Engineer: The target is the Na+-translocating membrane potential-generating system MpsC domain-containing protein, with the sequence: MAEPQADAQLVSVTSVIANLVVRVTRDATGRGPTQARAYLNGDLVTVVMQDTLTKGEHTLVDFDRKELVLGTRRAFQEAMGPALIAGVEEATGRTVVAFLSSNSVDPDYSVESFILAPQKAALLV

The starting nanobody, numbered sequentially along its chain, is: QVQLVESGGALVQPGGSLRLSCAASGFTVNSYFIRWYRQAPGKEREWVAGMFSILGSTSYEDSVKGRFTISRDDARNTVYLQMNSLKPEDTAVYYCNVIRFRSYWGQGTQVTVSS

This is the structural model for those sequences.
Amino acid sequence: MAEPQADAQLVSVTSVIANLVVRVTRDATGRGPTQARAYLNGDLVTVVMQDTLTKGEHTLVDFDRKELVLGTRRAFQEAMGPALIAGVEEATGRTVVAFLSSNSVDPDYSVESFILAPQKAALLV
Amino acid sequence: QVQLVESGGALVQPGGSLRLSCAASGFTVNSYFIRWYRQAPGKEREWVAGMFSILGSTSYEDSVKGRFTISRDDARNTVYLQMNSLKPEDTAVYYCNVIRFRSYWGQGTQVTVSS
Repeated sequence: MAEPQADAQLVSVTSVIANLVVRVTRDATGRGPTQARAYLNGDLVTVVMQDTLTKGEHTLVDFDRKELVLGTRRAFQEAMGPALIAGVEEATGRTVVAFLSSNSVDPDYSVESFILAPQKAALLV
Repeated sequence: QVQLVESGGALVQPGGSLRLSCAASGFTVNSYFIRWYRQAPGKEREWVAGMFSILGSTSYEDSVKGRFTISRDDARNTVYLQMNSLKPEDTAVYYCNVIRFRSYWGQGTQVTVSS
């Protein structure tokens, strides 16, 4: 299969991915981040989001129950996985072999990472 | 009860047109990602077209660009694939795929392009 290549839209691939992750996060949790940036470097796609916690989640953090917030965030990220993986694969034209998520509540950051299969090798031994 | 049902597959002559439909029940097709795939006999299933519903953006496999158009009708909860200028190489079973929190597949509809 020929490797897909975005012509004039190479710069916009990371914008497509960031928009995807923002929209899916908003739909899953009820609130999207105020800032999101996507990076594509080699076989790694990373999306860093800031200010992702809902008002209810802030209440739980203030009530010293951040472990519940972290637990529910992991569950939401699992639920978002199929859509995020499909969208990243279509935007890059490459296969995602792993989807990894990390969260911090203070400071409020969430990171979605996608490991892409290495681009087609000429010979495999 | 989530269900996707494709229809509209037929036998057509080269150069002809078909519109495939994929009707959803149990969820809305304004989900995150809508795709069409096809599988010819003895071949692997291959991606044909996709739509990211948030921005309405679409993408197509190179061999169908300019001939196929993916679209949706939210009022009818249905996804379409308009196929024009059909070629024998387009012969395949066509599958609809809708993704939100899970990936849902239809049963497929047969398209045969033959003179």

Analyst: Every structure, and every gain, loss or tie discussed here, is a computed estimate rather than a measurement.

Engineer: What happens in the first round, with the binder's Tyr32 to Phe in CDR1 and Ile54 to Leu in CDR2?

Analyst: The pair is predicted to be tolerated, with no real change, so the starting design remains the template. Phe32 still rests against the target's Val24, Asp27 and Ala83, but lacks the hydroxyl that hydrogen-bonded to Asp27. Leu54 keeps isoleucine's contact with target Arg23 and adds Val24 and Asp27, which may offset that loss.

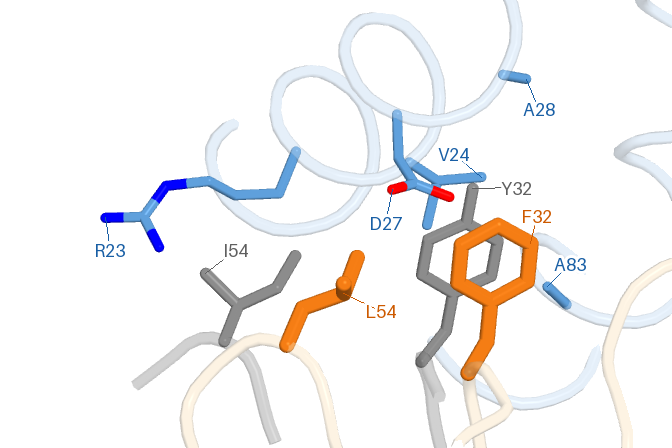
Tyr32 to Phe and Ile54 to Leu beside Arg23, Val24 and Asp27, with old side chains gray, new ones orange and target residues blue. Dashes in these pictures mark polar contacts in a single prediction; some don't hold up in repeat predictions, and the text doesn't count them.

Engineer: And Tyr32 to Ser, with Ile99 to Trp in CDR3?

Analyst: That ranks far lower, and no reliable pose emerges. Serine probably cannot fill the space of the tyrosine ring, while tryptophan may be too bulky where Ile99 meets the target's Pro82 and Ala83.

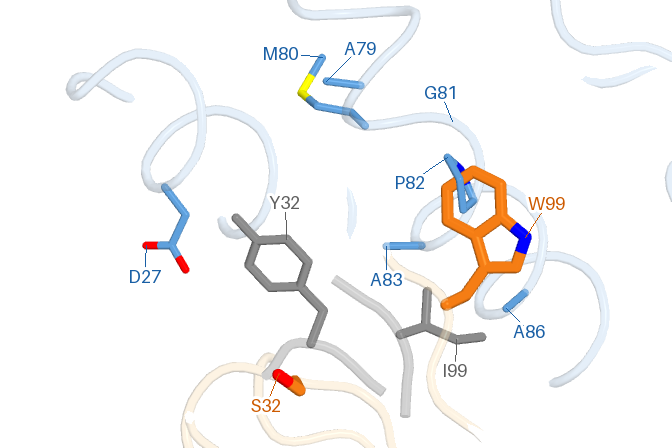
Ile99 to Trp and Tyr32 to Ser, laid onto the earlier pose near Asp27, Pro82 and Ala83.

Engineer: What about Phe33 to Asp in CDR1, plus Gly50 to Glu and Phe52 to Leu in CDR2?

Analyst: They are strongly disfavored, and the binder cannot be placed with confidence. Phe33 covered the target's Ala86, Gly87 and Glu90, Gly50 grazed Glu90, and Phe52 lay against Leu20. Two new acids near Glu90 plausibly repel it.

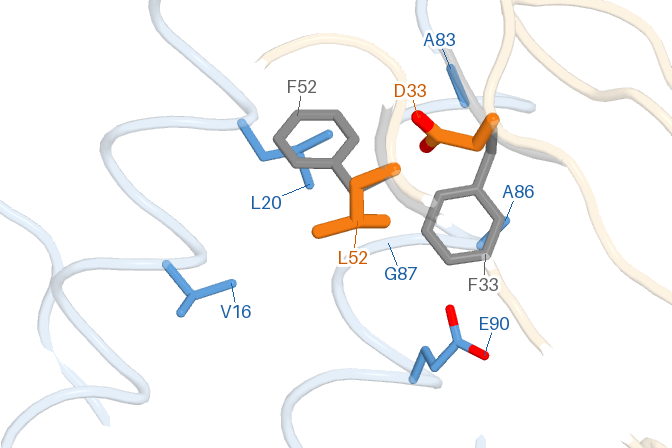
Phe33 to Asp and Phe52 to Leu, laid onto the earlier pose near Leu20, Gly87 and Glu90.

Engineer: Ser59 to Arg in CDR2, with Ile99 to Val?

Analyst: The ranking is about level, so the template stays. Ser59 hydrogen-bonded to target Glu90, and arginine bonds to that residue's backbone. The smaller Val99 keeps Pro82 and Ala83 and adds Ala86, suggesting a compact hydrophobic side chain suffices.

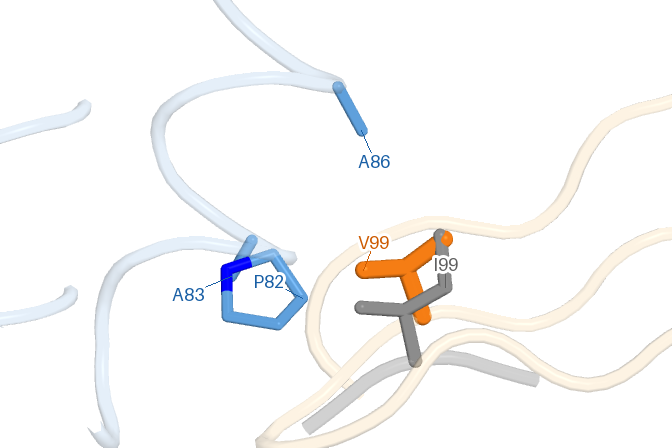
Ile99 to Val beside Pro82, Ala83 and Ala86.

Engineer: Suppose Ile54 to Leu comes with Ser57 to Thr, also in CDR2?

Analyst: This design is predicted to bind more tightly and becomes the template. Leu54 again spreads from target Arg23 onto Val24 and Asp27, and the binder's Arg35 gains a salt bridge to Glu90. Neither residue at position 57 holds a steady contact, so its share is unclear.

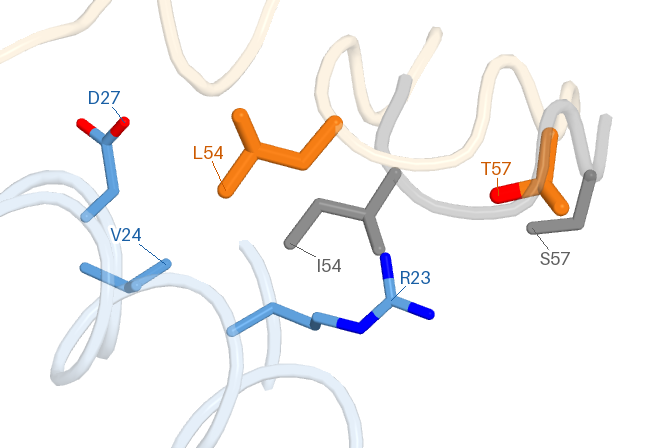
Ile54 to Leu and Ser57 to Thr, shown with Arg23, Val24 and Asp27.

Engineer: How do Phe33 to His and Phe52 to Trp fare?

Analyst: They are predicted to be very damaging. The pose shifts, and the more polar His33 keeps only Glu90, giving up the target's Ala83, Ala86 and Gly87. Trp52 leaves Leu20, Arg23 and Val24 for Val16, Gly87, Glu90 and Ala91, so its larger ring may be displacing the binder.

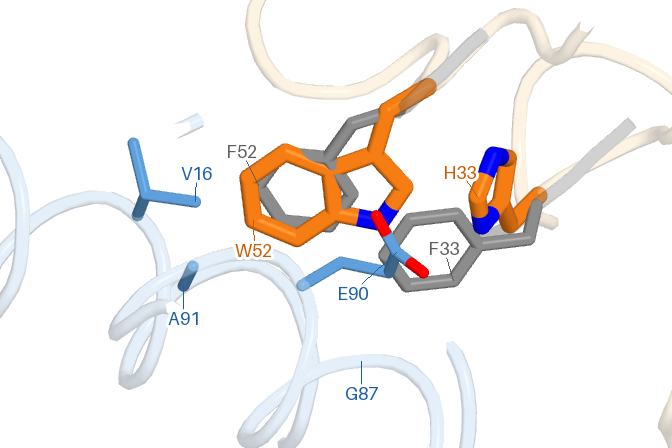
Phe52 to Trp and Phe33 to His near Val16, Gly87, Glu90 and Ala91, with the old binder laid onto the new pose.

Engineer: Next, Ser53 to Thr in CDR2 and Arg100 to Lys in CDR3?

Analyst: The calculation favors them, and both join the template. The contacts don't explain why: position 53 has no steady partner before or after, and Lys100 trades arginine's salt bridge with target Asp27 for glancing contacts.

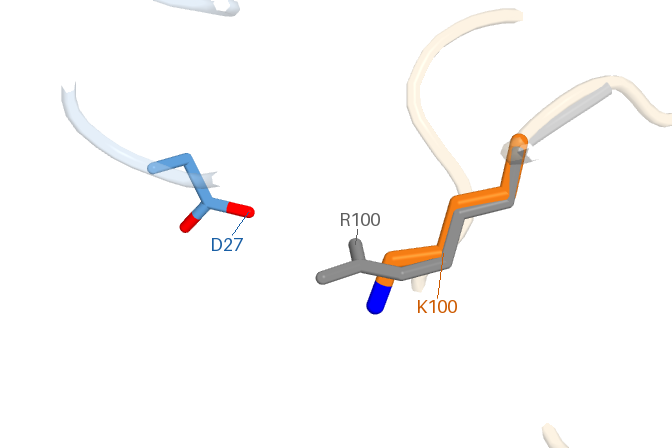
Arg100 to Lys beside Asp27.

Engineer: Then Phe52 to Ser and Gly56 to Asp in CDR2, with Ser103 to Asp in CDR3?

Analyst: The predicted effect is neutral, and none is kept. Ser52 abandons the target's Leu20, Arg23 and Val24, but Leu54 reaches Leu20 and the Thr53 backbone bonds to Arg23. Target Glu90 gains the binder's Leu55 while losing Phe33, Arg35 and Trp47, so the changes may cancel. Neither aspartate makes a lasting contact.

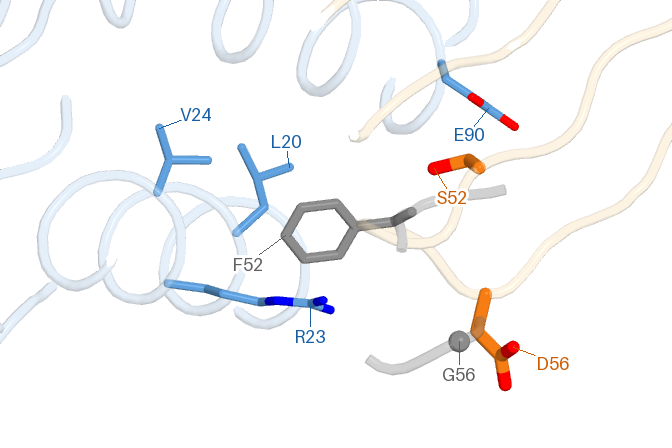
Phe52 to Ser and Gly56 to Asp, shown with Leu20, Arg23, Val24 and Glu90.

Engineer: What of Ile34 to Asn in CDR1, Thr58 to Leu in CDR2 and Ser103 to Asp?

Analyst: Weaker binding is predicted. None of these positions steadily touches the target, so the effect is probably indirect. The binder's Arg35 and Trp47 lose Glu90, and Phe52 loses Arg23.

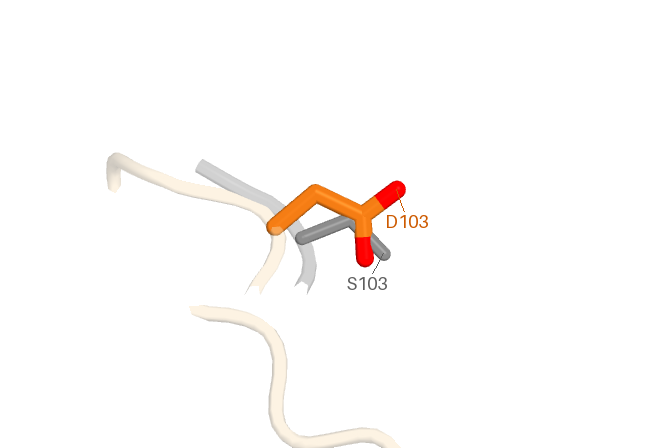
Ser103 to Asp, with no target residue close enough to draw.

Engineer: And Tyr32 to Phe and Phe52 to Leu, with Arg102 to Tyr in CDR3?

Analyst: That ranks much lower, with no trustworthy pose. It removes the hydroxyl bonded to target Asp27 and the ring lying on Leu20, Arg23 and Val24, while Arg102 had no regular partner. Phe32 was tolerated earlier and Leu52 has now featured in both a previous large drop and this one, but neither is isolated.

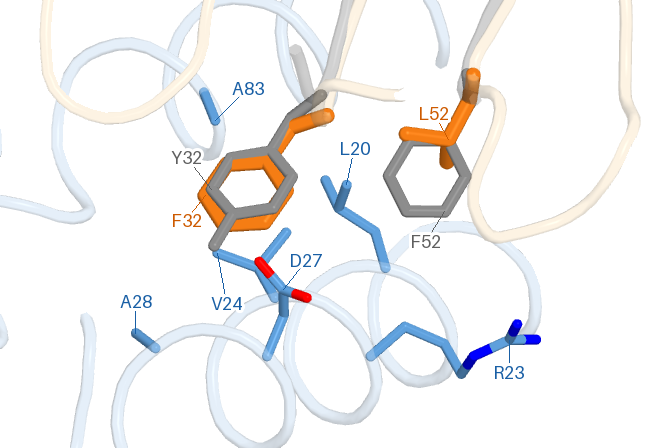
Tyr32 to Phe and Phe52 to Leu near Leu20, Arg23, Val24 and Asp27.

Engineer: What if only Ile34 to Asn and Ser103 to Asp are made?

Analyst: The pair is disfavored too, so the earlier drop did not require Leu58. Both positions remain out of steady contact, yet the pose shifts. The binder's Phe33 loses Ala83, Trp47 loses Glu90, and Phe52 slides from Arg23 toward Val16.

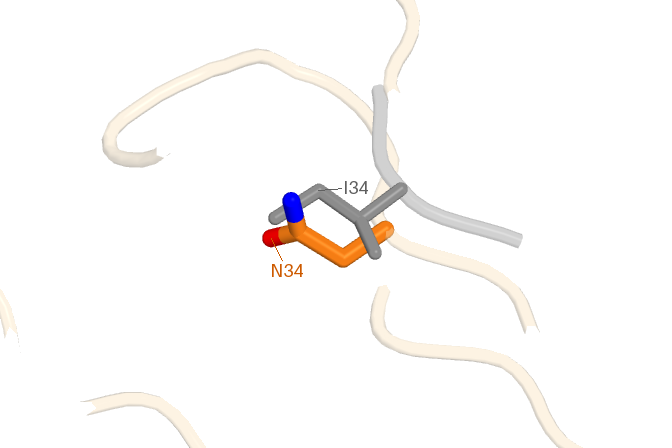
Ile34 to Asn, with no target residue within drawing range.

Engineer: How about Leu54 to Ile, Lys100 to Arg and Arg102 to Lys?

Analyst: Binding is predicted to be far weaker. Ile54 touches the target's Leu20 and Arg23 but loses Val24 and Asp27, perhaps because its earlier branch point fits differently. Arg100 does not recover its salt bridge, Lys102 merely brushes Pro82, and the binder's Arg35 loses Glu90.

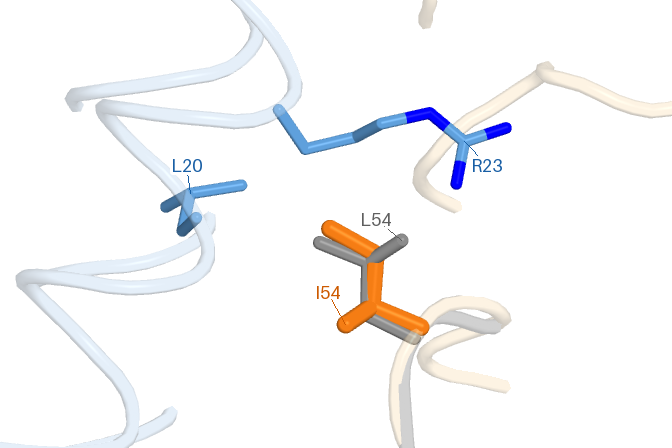
Leu54 to Ile beside Leu20 and Arg23, with the old binder laid onto the new pose.

Engineer: Now Ser31 to Ala in CDR1, with Ile34 to Asn and Phe52 to Ser?

Analyst: This combination is predicted to be advantageous and becomes the template. With the ring at 52 gone, Leu54 and Leu55 settle on target Leu20, and the Thr53 backbone bonds to Arg23. Serine may let the loop sit closer, although some contacts go, including Leu54 with Asp27. Positions 31 and 34 stay clear of steady contact. Since Ser52 was in a tie before and Asn34 in losses, context seems to matter.

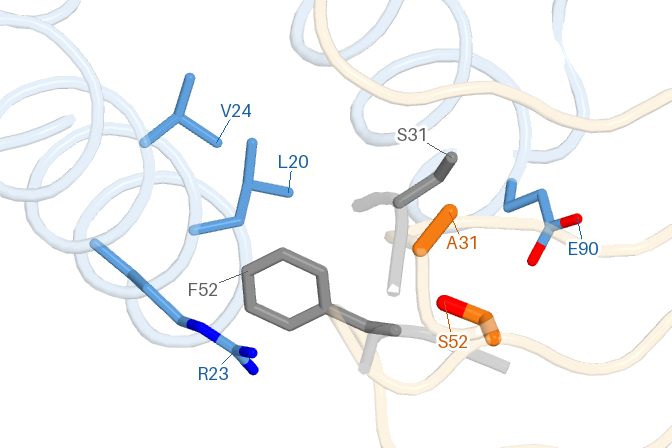
Phe52 to Ser and Ser31 to Ala, shown with Leu20, Arg23, Val24 and Glu90.

Engineer: What follows from Tyr32 to Asp, Phe33 to Thr and Thr53 to Ser?

Analyst: The calculation heavily disfavors them. Asp32 loses the target's Val24 and the bond to Asp27, and brings a like charge close to that residue. Thr33 keeps only Ala86, and Ser53 loses the backbone bond to Arg23. Repulsion and reduced packing probably both contribute.

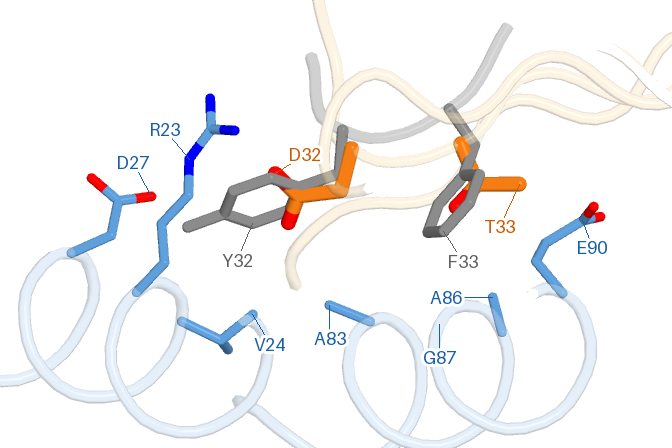
Tyr32 to Asp and Phe33 to Thr near Val24, Asp27, Ala86 and Gly87.

Engineer: And Gly56 to Asp, Thr58 to Leu and Ser103 to Asp?

Analyst: They rank higher, and all enter the template. The only new contact is Asp103 grazing target Pro82, which hardly explains the gain. Each appeared earlier in a tie or a loss, on a different template.

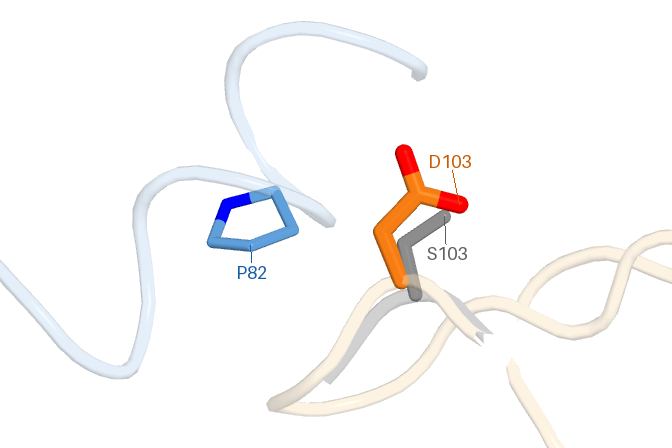
Ser103 to Asp beside Pro82.

Engineer: What about Thr57 to Ala, Ile99 to Met and Lys100 to Val?

Analyst: The variant is predicted to bind much more weakly. Thr57 hydrogen-bonds to target Glu90 in this template, which alanine's side chain cannot do, and the Arg35 salt bridge goes too. Met99 keeps Pro82, and Val100 only skims Ala83. Losing the polar hold on Glu90 is a plausible cause.

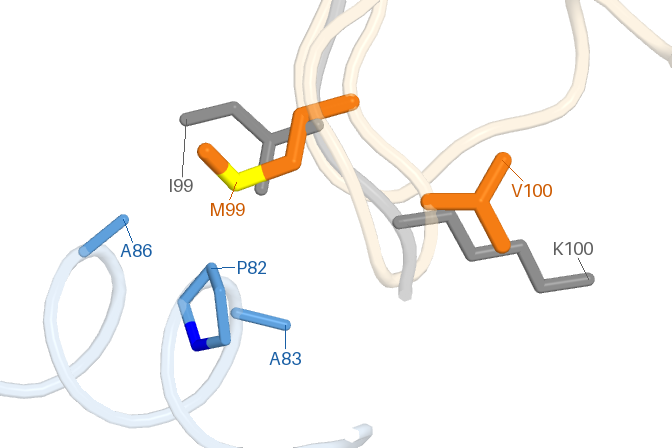
Ile99 to Met and Lys100 to Val near Pro82, Ala83 and Ala86.

Engineer: Which design is best overall?

Analyst: The template that gained Asp56, Leu58 and Asp103 ranks far above the start, with a confidently predicted interface. Its sequence is: QVQLVESGGALVQPGGSLRLSCAASGFTVNAYFNRWYRQAPGKEREWVAGMSTLLDTLSYEDSVKGRFTISRDDARNTVYLQMNSLKPEDTAVYYCNVIKFRDYWGQGTQVTVSS

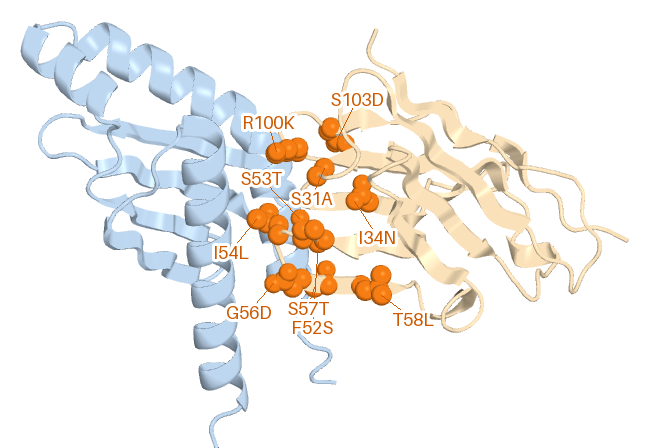
The final complex, with the target pale blue, the binder pale orange and side chains differing from the start as orange spheres.

Engineer: So what does this target want from a binder?

Analyst: The predictions favor hydrophobic cover for its helices, with polar partners for its charged residues. Aromatic Tyr32 covers target Val24 and Ala83 and bonds to Asp27, Phe33 lies over Ala86 and Gly87, and Phe101 spans Asp27, Ala28, Ala79 and Met80. A compact Ile or Val at 99 suits Pro82. In CDR2, a small Ser52 goes with leucines at 54 and 55 on target Leu20 and a Thr53 backbone bond to Arg23. Target Glu90 takes the positive charge of Arg35 and a hydrogen bond from Thr57.

The predictions argue against acids facing Asp27 or Glu90, small polar residues at 32 or 33, Leu or Trp at 52, and Trp at 99, though each was seen only alongside other substitutions.